Editing a minibinder against Peptidase M52

The target is bacterial Peptidase M52, with this sequence: MSCRILVAGLGNIFLGDDGFGVEVVRRLSAETLPGSVRVGDFGIRALHLAYELADGGYENTILIDAARMGDKPGTVYLIKPDLDTIFSDSSEFPDGHAMDFRLVLRLVRSLSGKTGDIYIVGCEPLQFEDQIGLSKPVAAAVNEALKLIHERLAEWEQIRADHA

The starting minibinder, which is the first template, has this sequence: MISREELQELLSRYDKKLEEALEGASPEEKRRLARLDQRFNYRIEAVIENSDPDDLREEIAAVIEEYIEFLKEVFAQ

Here is the predicted structure of the unmutated complex.
């Protein structure tokens, strides 16, 4: 059975808040989700995720990642990137860390893959110190991220049910 | 220029070699393999970040081939 929705966590759990995306998908993996949903921990494996997106036939994908955008630490974002402009020099998504969603999407474009719709659930980090574990504000944000994800999953399931 | 299918096959070869090296590996060997795999992924990131888009696939392929060779040394074939 082919899944139509991918929820993928990114980041390095050994760099503090860079583990946000992985922690969110760890929590999701413990839940019962619709059969249309695949949850994956991709960590720092950008190339593997790019192939999963390019070949997986997903209609909708949520990428979960730390995202330094200048707000208070623990701020949760829901972003629909414009794939035509995300690679410009004026990109609104600067990240000095290894595995961000921009790198994955650059690879997907290079692979000439079709991905369906891509959404980012991001969280403003407090720090990327060399340690395991999320800072207090980012740890608190995990529940907010889960709520956003569940809302999107429910919306997509309702659309499918209405169309059937 | 390497096709996306050829590049995917290289990646699959790396993954298979890593899996084979991990099979039966001691705790020390597992730590060495984990560090090698981490360096592999950071090298991929550096290529994505710094390479001309037209060169991206070929530079990624070169990194994969390099790390397949490193795994052969650690795997002790």
């Amino acid at each position: 059975m082919s899944c139509r929705i991918l929820v993928a966590g990114l980041g390095n759990i050994f760099l503090g808040d860079d583990g946000f995306g992985v922690e969110v998908v760890r929590r999701l993996s413990a839940e019962t989700l619709p059969g249309s949903v695949r949850v994956g921990d991709f960590g720092i494996r950008a190339l593997h995720l790019a192939y999963e997106l390019a070949d997986g036939g997903y209609e909708n994908t949520i990428l979960i990642d730390a995202a330094r955008m200048g707000d208070k630490p623990g701020t949760v974002y829901l972003i629909k990137p414009d794939l035509d402009t995300i690679f410009s020099d004026s990109s609104e998504f600067p990240d000095g860390h290894a595995m961000d969603f921009r790198l994955v999407l650059r690879l997907v474009r290079s692979l000439s893959g079709k991905t369906g719709d891509i959404y980012i659930v991001g969280c403003e980090p407090l720090q990327f110190e060399d340690q395991i574990g999320l800072s207090k504000p980012v740890a608190a944000a995990v529940n907010e991220a889960l709520k956003l994800i569940h809302e999107r999953l429910a919306e997509w399931e309702q659309i499918r049910a209405d169309h059937a | 220029m390497i096709s996306r299918e050829e590049l995917q096959e290289l990646l699959s070869r790396y993954d298979k070699k890593l899996e084979e090296a991990l099979e039966g590996a001691s705790p020390e060997e597992k730590r060495r393999l984990a560090r090698l795999d981490q360096r592999f992924n950071y090298r991929i990131e550096a290529v994505i970040e710094n390479s001309d888009p037209d060169d991206l696939r070929e530079e990624i392929a070169a990194v994969i081939e390099e790390y397949i060779e490193f795994l052969k040394e650690v795997f002790a074939q």

All structures and outcomes here come from comparing computed models, and none is measured.

L7K, Q38V and R57Y in the binder, when compared with the template, produce much looser predicted binding. In the template, binder L7 on helix 1 grazes target Y51 and L111, binder Q38 on helix 2 grazes target N12 and I44, and binder R57 on helix 3 hydrogen bonds to the backbone of target S110. The mutant cannot be placed reliably on the target, so its contacts are unknown. A charged lysine may be unwelcome beside those largely nonpolar residues, but the effects of the three edits cannot be separated. The template stays.

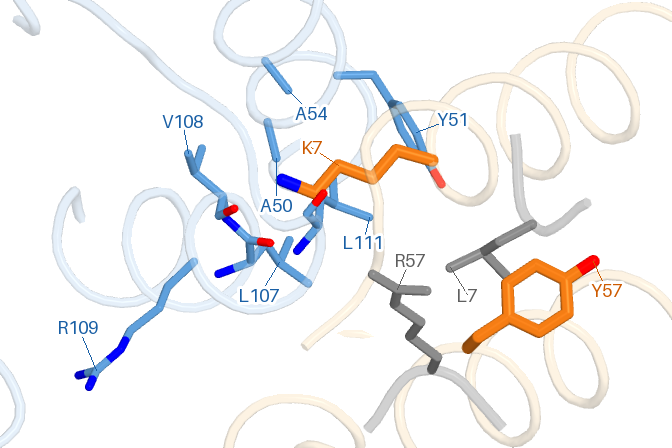
L7K and R57Y, laid onto the template's pose near target Y51, L107 and L111, with old side chains gray, new ones orange and target residues blue. The close-ups each come from a single predicted structure, whose polar contacts are dashed; a bond that most other predictions lack is treated as absent in the text.

With Q38V, R57A and I64V, the binder is predicted to bind the target far less readily. V38 rests against target I44 more fully than the glutamine does, while A57 gives up the bond to target S110 and finds no lasting partner. On helix 3, V64 only brushes target L47, like the isoleucine it replaces. Binder R4 gains a hydrogen bond to the backbone of target A54. Shrinking two side chains on helix 3 may cost more than these gains return, and the edits are dropped.

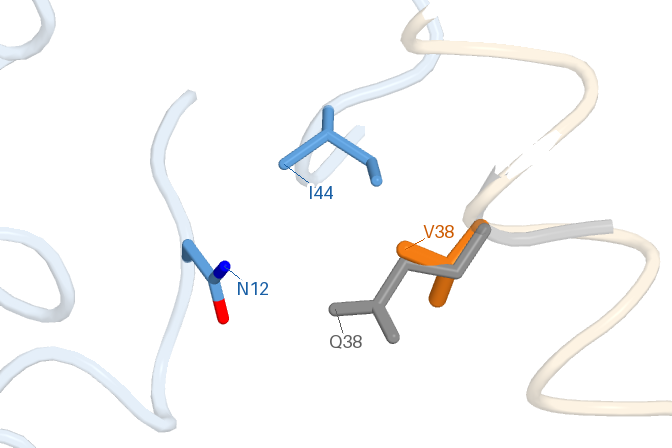
Q38V beside target N12 and I44.

The I44F mutant's computed affinity for the target, compared with that of the template, is much lower. Binder I44, on helix 2, lies against target L47, and with phenylalanine there no dependable bound arrangement emerges. Both side chains are hydrophobic, so the likely difficulty is shape: a broad, rigid ring may not fit where a branched aliphatic group does. The template keeps its isoleucine.

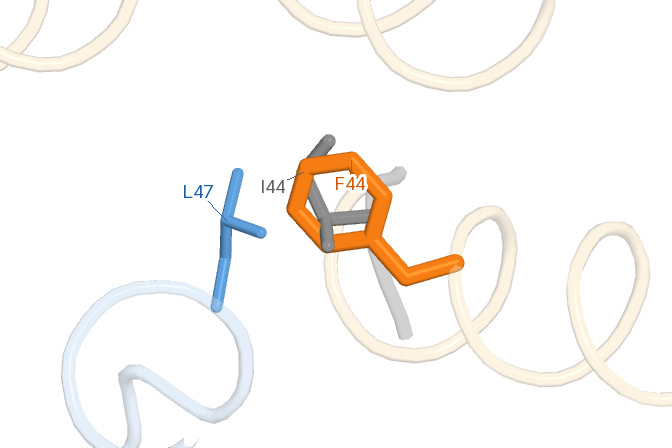
I44F in the binder, with target L47.

The mutant carrying N41E, Y42H and R57M is modelled as a weaker binder than the template. On helix 2, E41 sits against target I44 and R45 just as the asparagine does, and its new charge yields no salt bridge with that arginine. The shorter H42 loses the tyrosine's hydrogen bond to target N12, and M57 merely skims target S110 instead of bonding to it. Lost polar contacts with little in return could explain the result, though no single edit can be blamed. None is kept.

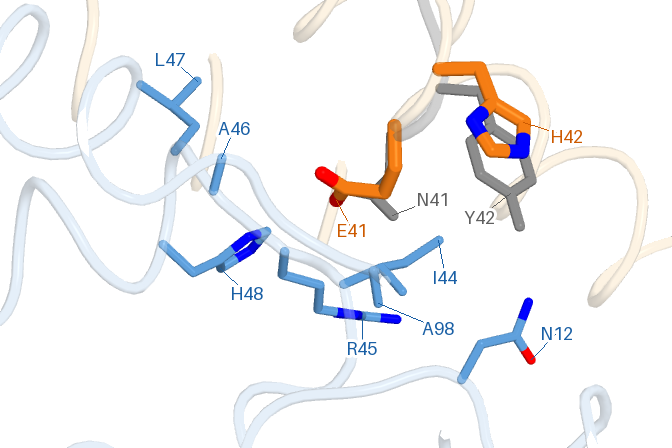
N41E and Y42H among target N12, I44 and R45.

There is reason to expect that Q8L makes binding to the target weaker. Binder Q8, on helix 1, lies against target Y51, shares a backbone hydrogen bond with it, and also hydrogen bonds to target D55. Leucine preserves the contacts with Y51 but has no polar group to offer D55. Farther away, the bond from binder Y42 to target N12 also disappears. This spot beside an acidic residue seems to suit an amide better than a hydrocarbon, and Q8 stays.

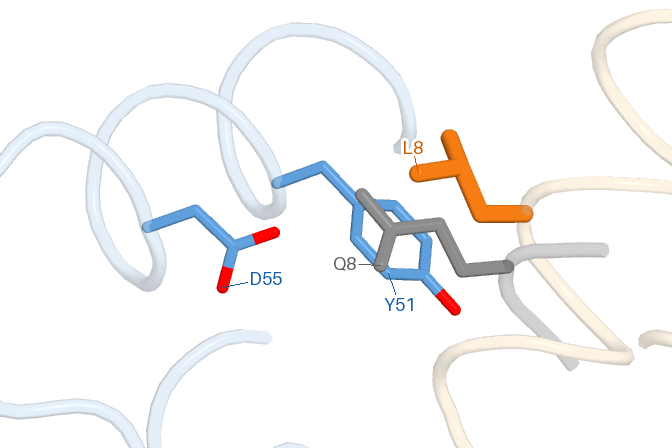
Q8L next to target Y51 and D55.

L7P, D15R and R57Q together produce much looser predicted binding than the template shows. They replace the light touch of binder L7 on target Y51 and L111, the hydrogen bond and packing between binder D15 on helix 1 and target H48, and the bond from binder R57 to target S110. No trustworthy pose shows what the new residues do. Proline may disrupt helix 1, and arginine reverses the charge facing target H48, so either could contribute. The template is unchanged.

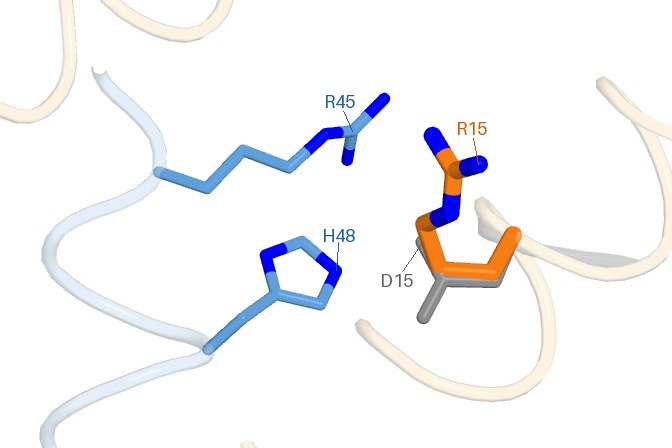
D15R, laid onto the template's pose, with target R45 and H48.

Given R57F, the binder is predicted to bind the target more readily. The arginine's hydrogen bond to the backbone of target S110 gives way to a ring lying against target S110 and L111. The gain comes even though binder Q8 loses its bond to target D55 and binder I48 loses contact with target R106. Covering this end of the target helix with a nonpolar surface appears to be worth more than the hydrogen bond. This also suggests that losing the S110 bond does not by itself explain the earlier mutants, all of which carry other edits. The R57F mutant becomes the template.

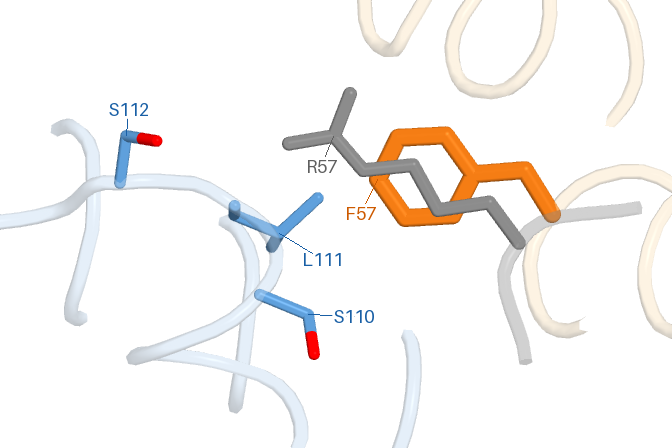
R57F beside target S110, L111 and S112.

With R4Y, L11F and E45A, the computed affinity is much lower than that of the new template. Binder R4, on helix 1, forms a salt bridge with target D55 and backbone hydrogen bonds with target Y51 and L111, while resting against both. Y4 retains the packing and hydrogen bonds to D55, but the salt bridge and backbone bonds are gone. F11 touches target L47, H48 and Y51 as the leucine does, and A45 on helix 2 keeps little of the glutamate's contact with target M99. Binder Q8 and I48 regain their contacts with target D55 and R106, respectively. Loss of the arginine's network is a plausible cause, though it is not isolated, and the edits are discarded.

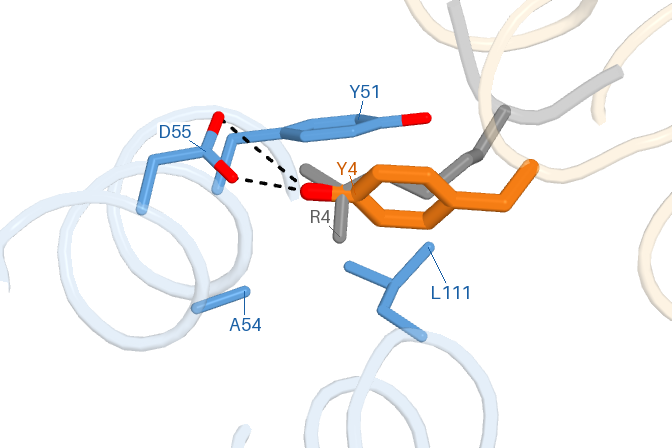
R4Y with target Y51, A54, D55 and L111.

The D15Q, N41S and I64M mutant is predicted to be a far weaker binder than the template. Q15 maintains the contacts with target H48, the small S41 still meets target I44 but no longer R45, and M64 leans more fully on target L47. Binder A34 picks up target F14, while binder Y42 lets go of target N12 and I44. The pattern suggests that helix 2 sits less well along the target's loops, and the missing charge at binder position 15 may matter too. The template stands.

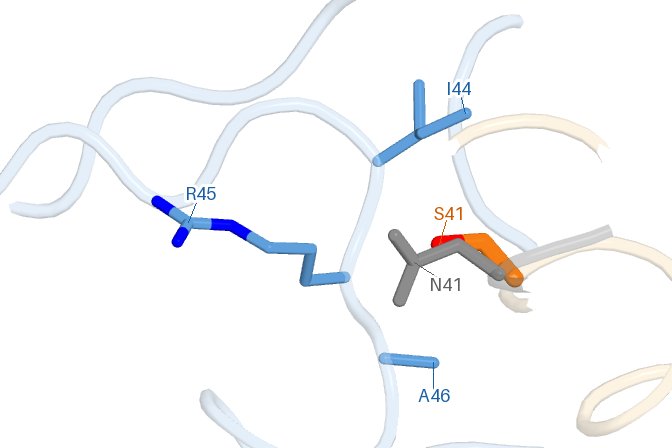
N41S near target I44, R45 and A46.

D15E can be expected to make binding to the target weaker. Glutamate carries the same charge as aspartate, and it likewise touches and hydrogen bonds to target H48, so the contacts do not explain the decline. Perhaps the longer, more flexible side chain costs more to hold in place. D15 is retained.

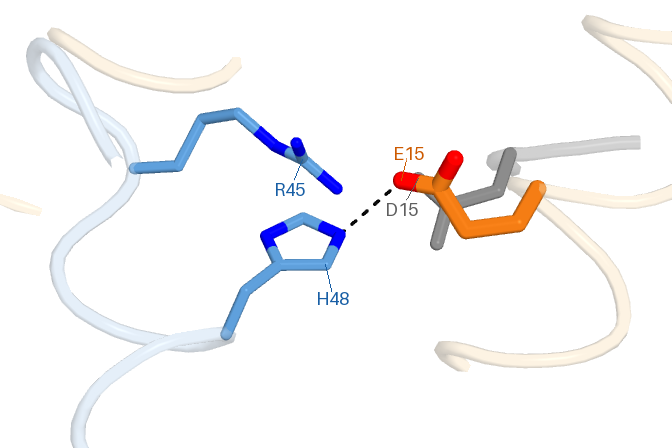
D15E alongside target R45 and H48.

E49N in the binder, compared with the template, produces looser modelled binding. Binder E49, on helix 2, rests against target L103, whereas asparagine makes only glancing contact with target L103 and R106. Even a charged residue can pack through its methylene groups, and the shorter asparagine probably lacks the reach to do so here. The edit is not carried forward.

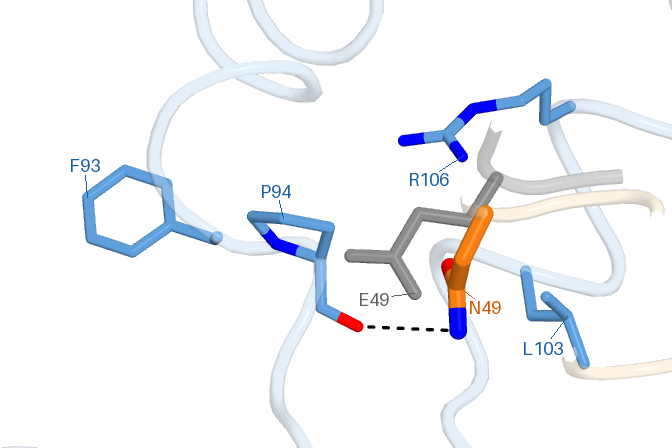
E49N with target F93, P94, L103 and R106.

Carrying R4S, L7I and L11Q, the binder is expected to bind the target much less readily. Of the arginine's contacts, S4 keeps only the backbone bond with target Y51. I7 settles against target L47 and Y51, while Q11 adds hydrogen bonds to target H48 but leaves Y51. Binder Q8 trades its backbone bond with target Y51 for a bond to D55, binder Q38 bonds to target N12, and binder Y42 comes off target I44. The new hydrogen bonds apparently cannot make up for the missing salt bridge and the disturbed packing around target Y51. All three edits are set aside.

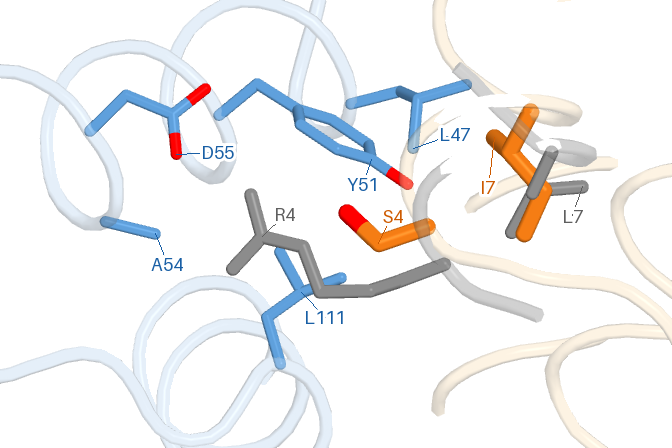
R4S and L7I among target L47, Y51, D55 and L111.

For Q38N, Y42N and I44Y, the predicted affinity is far below the template's. All three sit on helix 2, where binder Q38 and Y42 lie against target I44, Y42 also bonds to target N12, and binder I44 meets target L47. The mutant has no credible docked position. The shorter asparagines may fail to reach the target's loops, and tyrosine may pose the same problem of shape as phenylalanine at binder position 44. The template remains as it is.

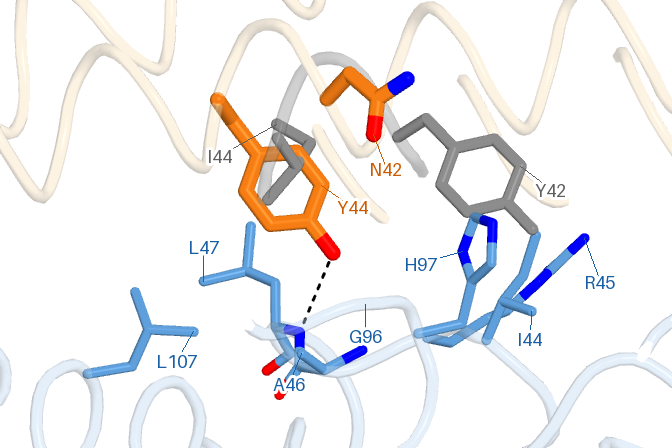
Binder edits I44Y and Y42N, with target I44, R45 and L47.

The I44F mutant, now made in the template containing F57, is modelled as a much weaker binder than that template. Isoleucine again starts out against target L47, and again the ring leaves the placement of the binder uncertain. The change on helix 3 evidently does not make this position more tolerant, so isoleucine stays.

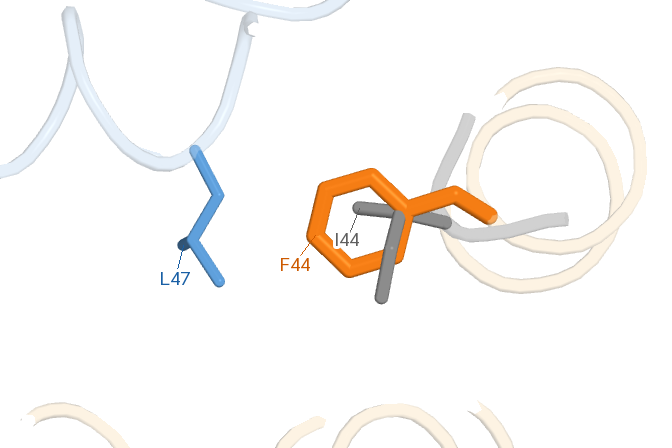
I44F in the binder containing F57, beside target L47.

There is reason to expect that L11P, Q38P and I64L make binding much weaker. In the template, binder L11 nestles among target L47, H48 and Y51, binder Q38 meets target I44, and binder I64 just reaches target L47. The mutant's pose is too uncertain for contacts to be read. Proline lacks the backbone hydrogen that a helix needs, so placing one in each of helices 1 and 2 probably distorts the binding surface. These edits are dropped.

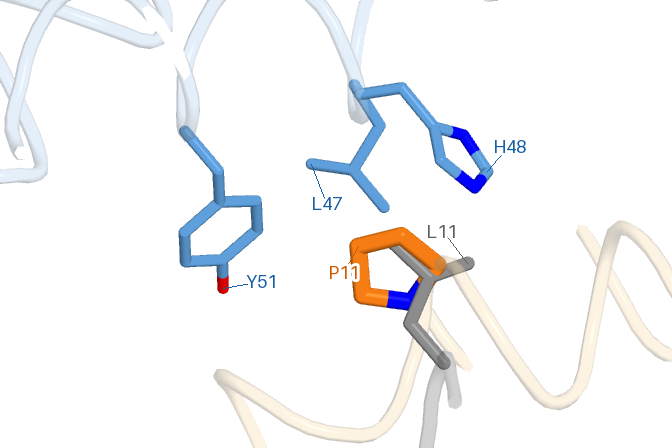
L11P with target L47, H48 and Y51.

N41H, I48L and L56W, when compared with the template, produce tighter predicted binding. On helix 2, H41 preserves the packing against target I44 and R45, and L48 preserves that against target L103 and L107. The clearest change is on helix 3, where L56 only grazes target L107 and S110 but W56 lies against target R106 and L107. A broad indole suits both a leucine and the long side chain of an arginine, which makes it a likely contributor, although the credit belongs to the set. All three edits enter the template.

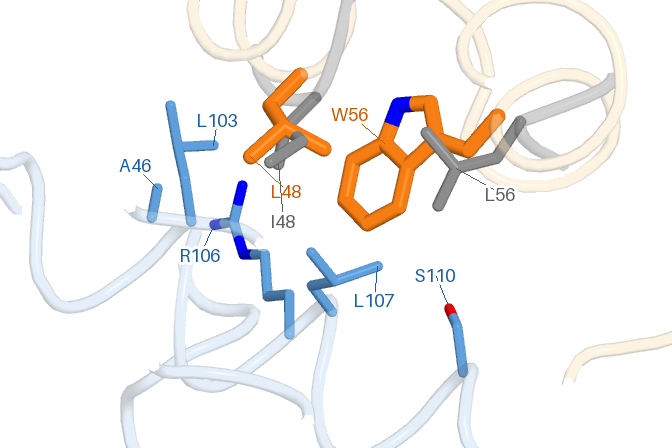
I48L and L56W near target L103, R106, L107 and S110.

When I44F is made in this updated template, the computed affinity is much lower. Here binder I44 makes only faint contact with target L47, and phenylalanine packs against it more fully, so the contacts alone do not account for the loss. Since the same edit fares badly in three backgrounds, a reasonable inference is that the ring upsets the binder's own packing or its seating on the target. The edit is not kept.

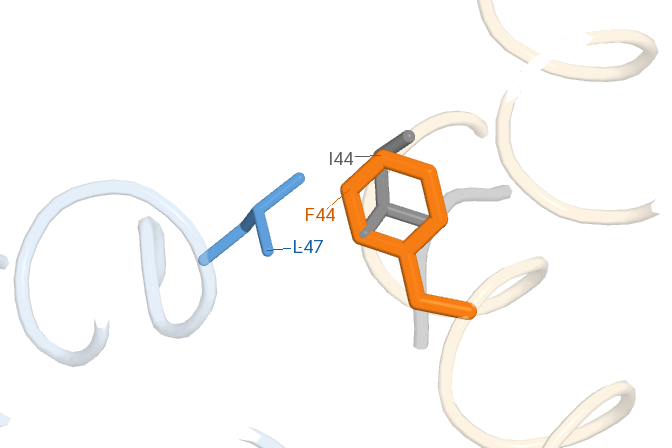
I44F in the binder containing W56, next to target L47.

The best design overall carries N41H, I48L, L56W and R57F. Its interface is modelled with confidence, and it is predicted to bind far better than the starting design. Its sequence is: MISREELQELLSRYDKKLEEALEGASPEEKRRLARLDQRFHYRIEAVLENSDPDDWFEEIAAVIEEYIEFLKEVFAQ

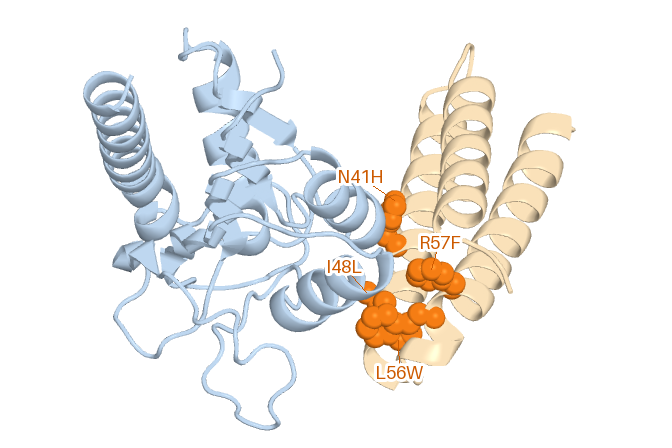
The whole final complex, with the target pale blue, the binder pale orange and the side chains changed by N41H, I48L, L56W and R57F as orange spheres.

The predictions favor a binder whose helix 1 holds the target helix running from L47 to D55. That means arginine at position 4 to pair with target D55 and reach L111, glutamine at 8 against target Y51, leucine at 11 among target L47, H48 and Y51, and the short aspartate at 15 for target H48. Single edits support the choices at 8 and 15, while those at 4 and 11 rest on contacts and combined edits.

On helix 2, the favored design sets Q38, H41 and Y42 along the target's loop residues N12, I44 and R45. It keeps isoleucine at binder position 44, an aliphatic residue at 48 for target L103 and L107, and a side chain at 49 long enough to reach L103. On helix 3, the predictions favor aromatic residues at 56 and 57 to cover target R106, L107, S110 and L111, with the most direct evidence for F57.

The predictions disfavor an aromatic ring at binder position 44, leucine at 8, glutamate at 15 and asparagine at 49. On the less direct evidence of combined edits, they also disfavor replacing R4, shortening Y42 or putting proline into the helices.